# Fitting an antibody to a DUF1904 protein

The starting design is an antibody Fv whose heavy chain (HC) and light chain (LC) both rest against a DUF1904 domain-containing protein from Bacillota.

Target sequence: MPQIRIRGVKKEDIKTISKEMVDNLEKIIGCPRDYFTIEVLNSTFIQDGEETDGYPFVEVAWFDRGQEIRDKVAEEITMRVKGVTGANVVDVAFSTFEKNSYYENGGHF

Starting design: VH: QVQLQESGAGLVKPSETLSLTCGVAGGSVTGYYLSWIRQPPGKGLEWIGEISRRRNIYYNPSLKSRVTISVDTSKSQFSLKLSSVTAADTAVYYCARTRPGNVDFLGFYYWGQGTLVTVSS VL: DIQMTQSPSILSASVGDRVTITCRASQSINRWVAWYQQKPGKAPTLVIYDADDLQSGVPSRFSGTESGTEFTLTISSLQPDDFATYYCQQRFGSSITFGQGTKLEIK

A model of the two together, with the target as the first chain:
Amino acid sequence: MPQIRIRGVKKEDIKTISKEMVDNLEKIIGCPRDYFTIEVLNSTFIQDGEETDGYPFVEVAWFDRGQEIRDKVAEEITMRVKGVTGANVVDVAFSTFEKNSYYENGGHF
Amino acid sequence: QVQLQESGAGLVKPSETLSLTCGVAGGSVTGYYLSWIRQPPGKGLEWIGEISRRRNIYYNPSLKSRVTISVDTSKSQFSLKLSSVTAADTAVYYCARTRPGNVDFLGFYYWGQGTLVTVSS
Amino acid sequence: DIQMTQSPSILSASVGDRVTITCRASQSINRWVAWYQQKPGKAPTLVIYDADDLQSGVPSRFSGTESGTEFTLTISSLQPDDFATYYCQQRFGSSITFGQGTKLEIK
């Protein structure tokens, strides 16, 4: 159930890489392919009162799989986003769900 | 309370199609993982295939050429067809489903009681 | 294509014993493992999911471990109700494989 939320990247660029990125993330994480959700968020970046260019920022919200898996996921996402955007910097951040605080159809663990 | 019940013919002739339906009472067939699993008499469990919560279908590669899994949401039914059966397909057939809120941890909590299907002339 | 090699096939033990059943995956599968108990004539029941998480309602004498490609189910002090057949199950990616089973019998 990784929710991948992407800011600062064009949706067409993400469409270009999404299949191959999820192929590799499936191998890294081992969750079923239909667990992955990719959302491209339209964002306006503001710096000192002015609109400015954004930068790639990717949030992965999930049930944590340990530091080793986080490192591999971040590496895969960074490589794919750099490859399609040419960005010098790609930030990846993880948000962890707790089992008994995540509800689906009104139920939790 | 969610209850699963397998139904279908208990005797199927060789070369014909085995057809089973899993009825889901007290719950839903949508938004959950549902699997068919079989167990030949005196032997272990064999996964046949599943439908994911988003209706993607996955099959055991060894059975893929002969198996069809489907769901009918209006009837809350999950179905299995296995074509060209032989005596080797004689088994107890189970349907199984995940529980709510367990998206990353796919244990099958709900199981039907199982139905024996015998392939015999 | 992931094989789960379960051992032993048969385990004889007495009430009060500590027993361990092992499954070895043919590749890394992270924590995508569940364990089931099956009594004769009954459907399997879920014991452990996510390698080491105890299913609600399962006695605390059951536990799971994960180390690399090796997964274990341990019963710390056998009770009469624990004599059954046990299966591990993997679900890495889009496939599911069961171990061959371990029949836990009274010695």

Numbering runs sequentially along each chain. In CDR-H3, HC V103, D104 and F105 cover a patch that includes target Y35, F63, R65 and F109. To one side, HC Y33, S52 and R54 hydrogen-bond to target D34. LC W32 lies along target I29 to C31, while LC D50 and D53 meet the positive patch of target R65 and K99.

All structures and outcomes here are predictions from a modeled, scored interface, not measurements. Each candidate is made from, and compared with, the best design so far, called the parent sequence.

## The CDR3 loops

What does HC P100S + LC S94H, a change in each CDR3, do? Predicted affinity rises, and both changes enter the parent sequence. HC S100 trades proline's contact with target G107 for a hydrogen bond to target E104 and contact with F109. Where LC S94 only grazes target E26, histidine hydrogen-bonds to it and reaches target P32 and the R33 backbone. Either change could be responsible, and the gain comes despite HC R53 losing its salt bridge to target E104.

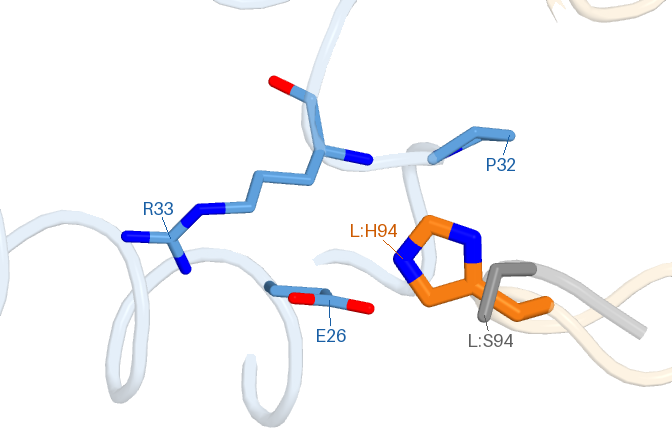
LC S94H, with the old side chain in gray, the new one in orange, and target E26, P32 and R33 in blue. Each close-up shows one of several predicted models, with close polar atoms joined by dashes; some don't hold up in repeat predictions, and the text doesn't count them.

How does HC N102R in CDR-H3 fare? It ranks about the same and is not kept. Both residues hydrogen-bond to target E104 through their backbone, which may be why the side chain matters little.

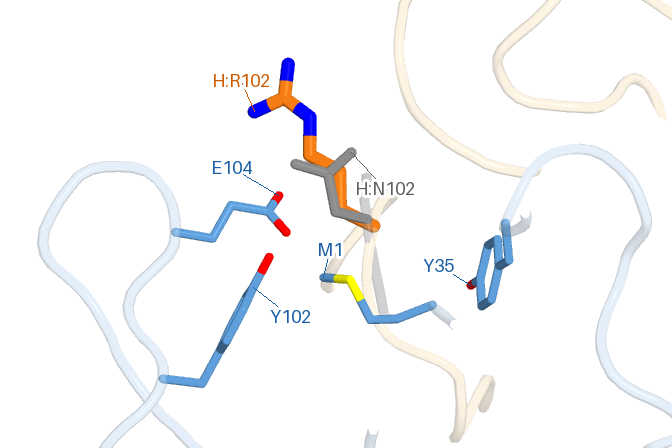
HC N102R beside target M1, Y35, Y102 and E104.

What about LC F92D in CDR-L3? This candidate is predicted to bind worse. Phenylalanine rests against target G30, whereas aspartate hardly reaches it, and the bond from LC H94 to target E26 also goes. Glycine leaves its backbone exposed, a surface that probably suits a flat ring more than a short, charged group.

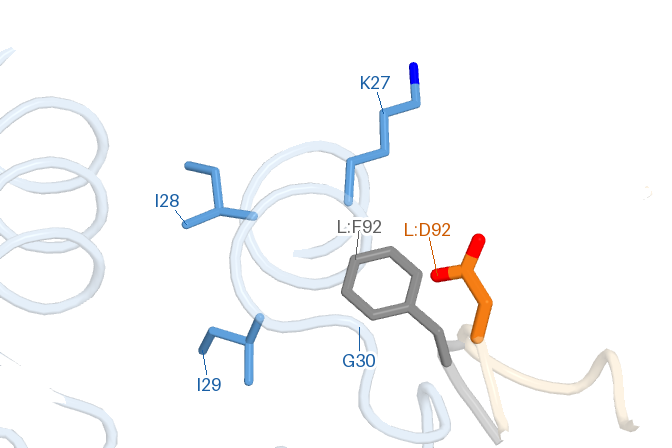
LC F92D next to target K27, I28, I29 and G30.

Does HC R99N, early in CDR-H3, make a difference? The ranking holds roughly level, so the parent sequence stays. Asparagine sits against target F109, which arginine only brushes, but the closer contact brings no evident benefit.

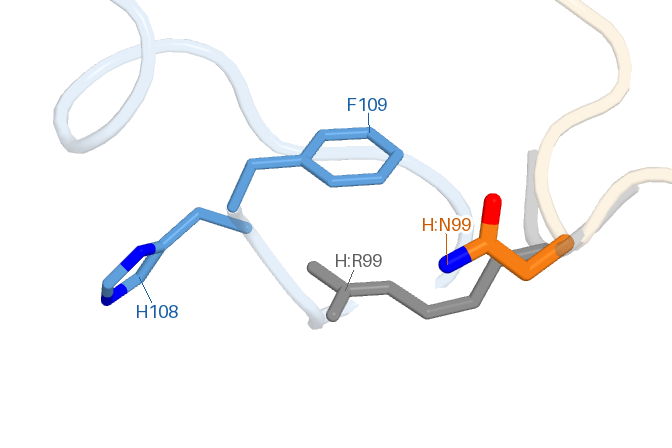
HC R99N with target H108 and F109.

## Around target Y35 and E104

What happens with HC D104L + LC W32Q + LC F92L, spanning CDR-H3, L1 and L3? Predicted affinity falls. HC L104 touches target C31, Y35 and R65 but lacks aspartate's hydrogen bond to the target M1 backbone. LC Q32 only skims the surface that tryptophan covers, while LC L92 keeps contact with target G30. The first two changes look the likelier causes, though none is isolated.

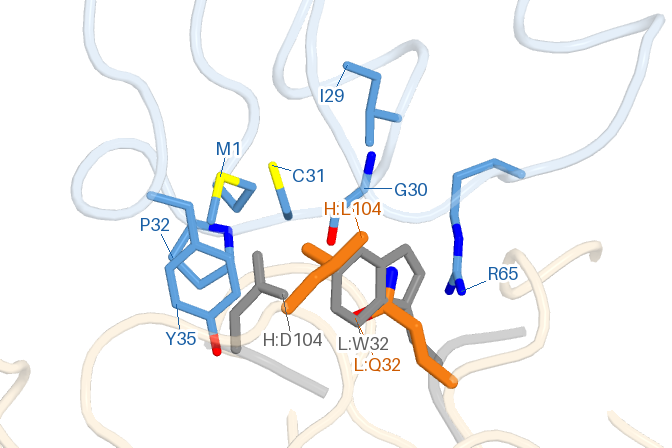
HC D104L and LC W32Q among target M1, I29, G30, C31, Y35 and R65.

Where does HC Y32R in CDR-H1 land? It is about even by the score and is set aside. Arginine forms a salt bridge with target E104, which tyrosine scarcely meets. The cost of drawing both charges out of water may cancel their attraction.

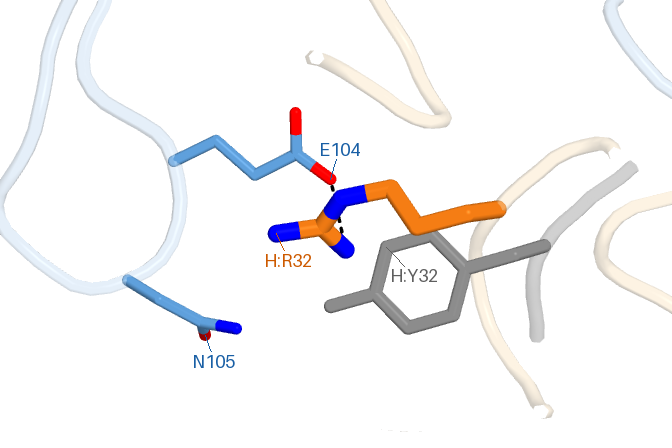
HC Y32R near target E104 and N105.

And HC Y33K + HC R99M + LC H94Y, in CDR-H1, H3 and L3? The candidate ranks worse. HC K33 hydrogen-bonds to target Y35 but gives up the ring's contact with target P32, and HC M99 finds no lasting partner. LC Y94 preserves histidine's hydrogen bonds, though it no longer lies against target R33. Lost packing is a plausible cause, but it cannot be pinned on one change.

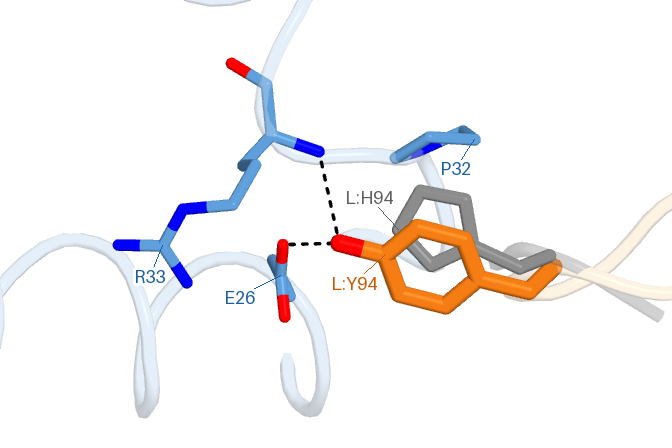
LC H94Y alongside target E26, P32 and R33.

What comes of HC R53P + HC S100P + LC G93A, in CDR-H2, H3 and L3? It is predicted to bind far worse. The complex cannot be modeled reliably, so its contacts are unknown. In the parent sequence, these positions hydrogen-bond to target D34, E104 and G30, respectively. Adding prolines and replacing a glycine both restrict the backbone, which might disturb the loops.

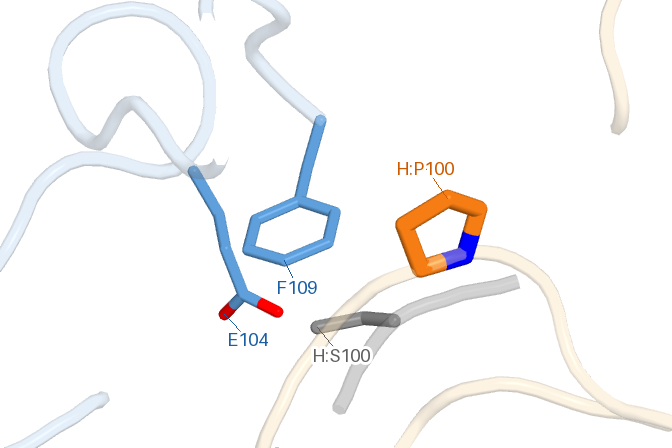
HC S100P shown with target E104 and F109.

How does HC S100P + LC H94N compare? It is inferior by the score. Proline drops serine's bond to target E104. LC N94 still bonds to target E26 but loses histidine's contacts with target P32 and R33. This supports keeping serine and histidine together without showing which matters more.

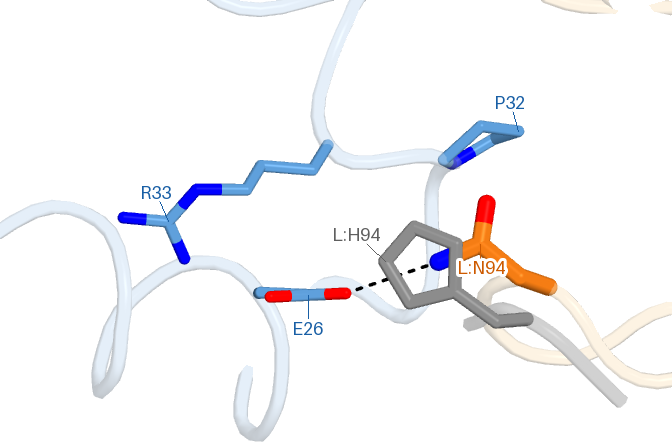
LC H94N beside target E26, P32 and R33.

## Along target I28 to D34

What is the effect of LC R91Y in CDR-L3? Predicted affinity falls sharply. Arginine makes only glancing contact with target G30 and P32, and tyrosine only with G30, so direct contacts do not explain the drop. HC F105 loses contact with target F63 and K99, and LC W32 with target C31, suggesting that the ring displaces neighboring loops.

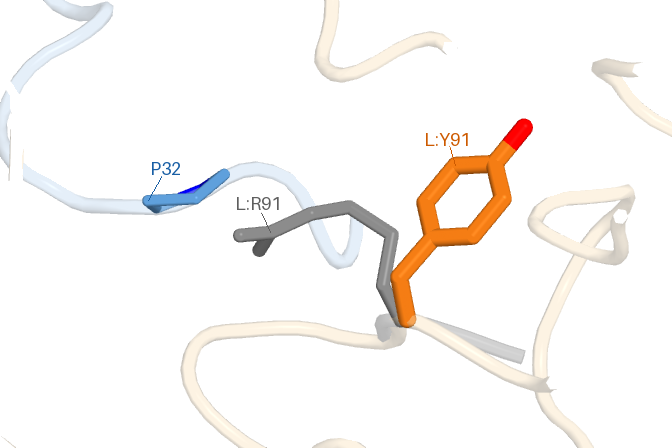
LC R91Y near target P32.

How does the interface take LC W32E in CDR-L1? This candidate ranks far worse and yields no dependable placement on the target. Tryptophan covers target I29, G30, C31 and R65 and hydrogen-bonds to the I29 backbone. Glutamate could in principle pair with target R65, but charge appears to be no substitute for a broad ring.

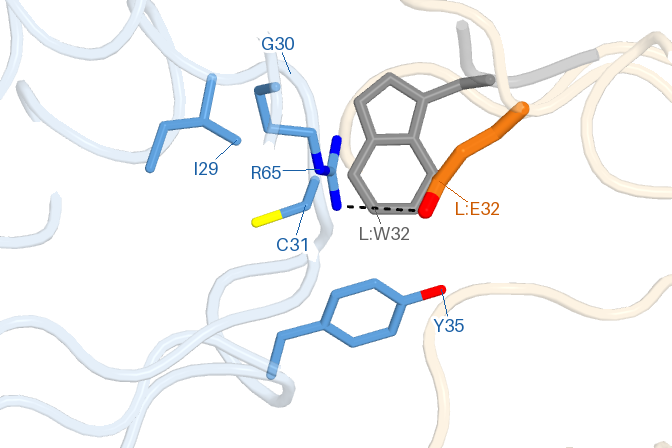
LC W32E with target I29, G30, C31, Y35 and R65.

What about HC S52W + LC R31S, in CDR-H2 and L1? Binding is predicted to be far worse, and the model is too uncertain to read contacts from. In the parent sequence, little HC S52 hydrogen-bonds to target D34, where tryptophan may not fit. Removing LC R31 should ease repulsion from target R65, so the HC change is the stronger suspect, though it is not tested alone.

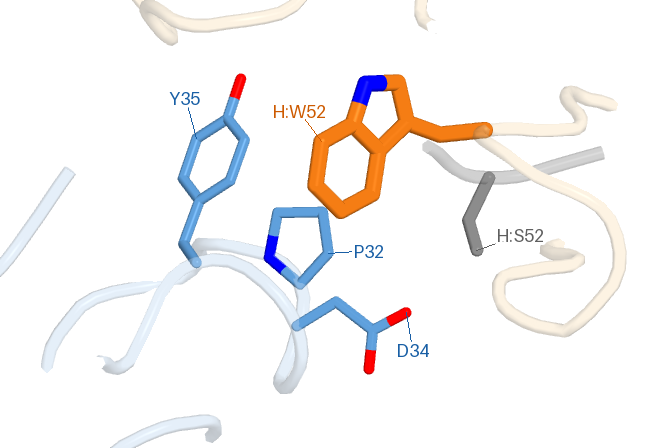
HC S52W next to target P32, D34 and Y35.

Where does LC W32Y rank? It is superior by the score and becomes the parent sequence. Tyrosine still covers target I29 and G30, while giving up the I29 hydrogen bond and contact with target C31 and R65. Meanwhile, HC F105 reaches target R65, and HC N102 replaces HC D104 in bonding to the target M1 backbone. The smaller ring may preserve the essential packing while letting CDR-H3 settle.

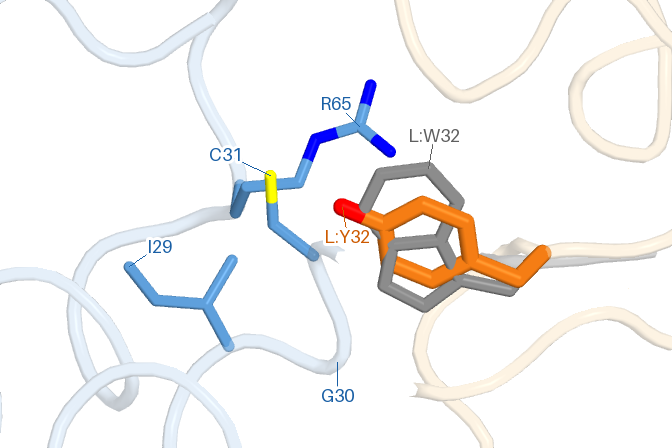
LC W32Y alongside target I29, G30, C31 and R65.

What follows from HC N102R + LC N30L + LC Y32W, in CDR-H3 and L1? Predicted affinity falls. Tryptophan regains its earlier contacts, but HC R102 lacks the backbone bond to target M1. LC L30 touches target I29 and I69 without asparagine's hydrogen bonds to the backbone of target I28 and I29. This candidate alone cannot separate the effects.

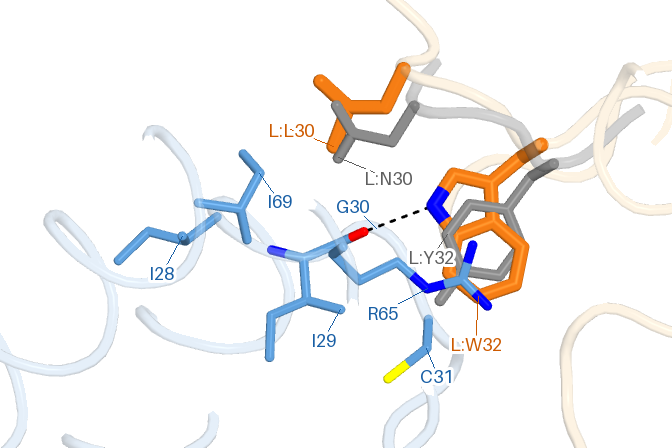
LC Y32W and LC N30L among target I28, I29, G30, C31, R65 and I69.

What does LC N30L do by itself? It ranks worse, so asparagine stays. Leucine keeps contact with target I69, but its side chain cannot hydrogen-bond to the backbone of target I28 and I29. This position seems to need a polar group, which may also explain some of the previous candidate's decline.

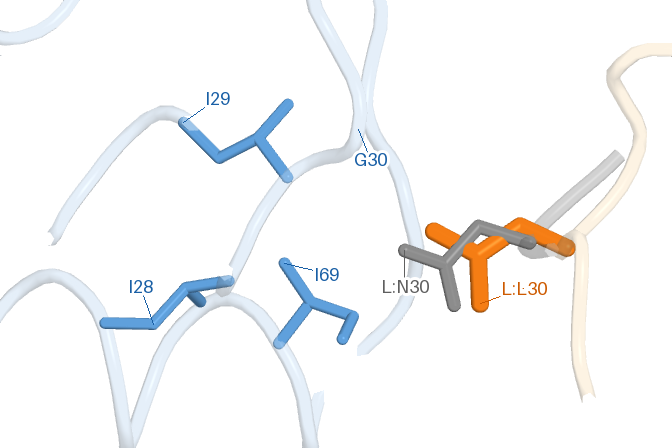
LC N30L beside target I28, I29, G30 and I69.

How does HC R53P + HC N102R + LC Y32W fare? It is predicted to bind better, and all three changes are kept. HC P53 stays against target D34 without arginine's hydrogen bond, while HC Y33 and R54 gain bonds to that residue and HC N56 loses one. HC R102 retains the backbone bond to target M1, and LC W32 again reaches target C31, R65 and the I29 backbone.

A rearrangement around target D34 may help, but no candidate isolates the proline. Its presence here does show that a change from a poorly ranked combination can be compatible with another setting.

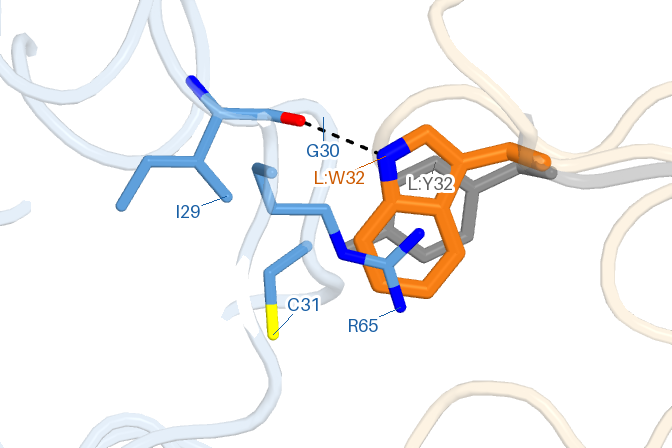
LC Y32W with target I29, G30, C31 and R65.

## The whole interface

That last candidate is the best overall and ranks far better than the starting design. It carries HC R53P + HC P100S + HC N102R + LC S94H, with LC position 32 back at tryptophan.

Final design: VH: QVQLQESGAGLVKPSETLSLTCGVAGGSVTGYYLSWIRQPPGKGLEWIGEISPRRNIYYNPSLKSRVTISVDTSKSQFSLKLSSVTAADTAVYYCARTRSGRVDFLGFYYWGQGTLVTVSS VL: DIQMTQSPSILSASVGDRVTITCRASQSINRWVAWYQQKPGKAPTLVIYDADDLQSGVPSRFSGTESGTEFTLTISSLQPDDFATYYCQQRFGHSITFGQGTKLEIK

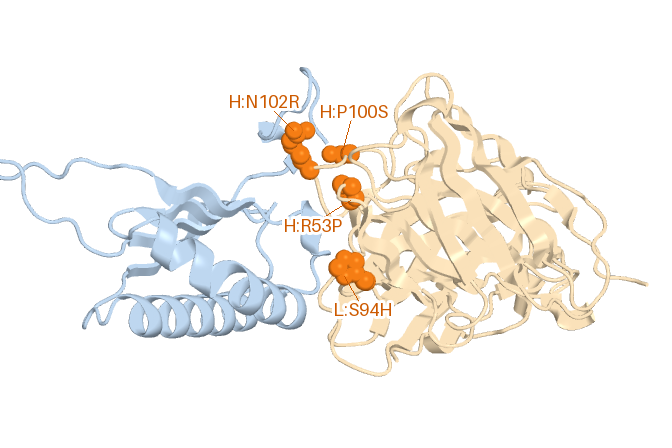
The final complex, with the target in pale blue, the binder in pale orange and side chains that differ from the start as orange spheres.

The predictions favor aromatic cover over target I29 to C31: tryptophan or tyrosine at LC 32 and phenylalanine at LC 92. Around those rings they favor hydrogen bonding, with asparagine at LC 30 and a histidine at LC 94 that spans target E26, P32 and R33.

In the best model, hydrophobic HC V103, F105 and L106 cover the patch of target F63, Y102 and F109, while HC S100 bonds to target E104. Acidic HC D104, LC D50 and LC D53 balance target R65 and K99. Target D34 is held by aromatic HC Y33, small polar HC S52, HC P53 and the backbone of HC R54. Several of these roles rest on modeled contacts alone.

The predictions argue against acids in place of the LC 32 and 92 rings, leucine at LC 30, tyrosine at LC 91 and, less certainly, bulk at HC 52. HC 32, 99 and 102 tolerate the single changes tried, and an added contact or salt bridge does not by itself raise predicted affinity.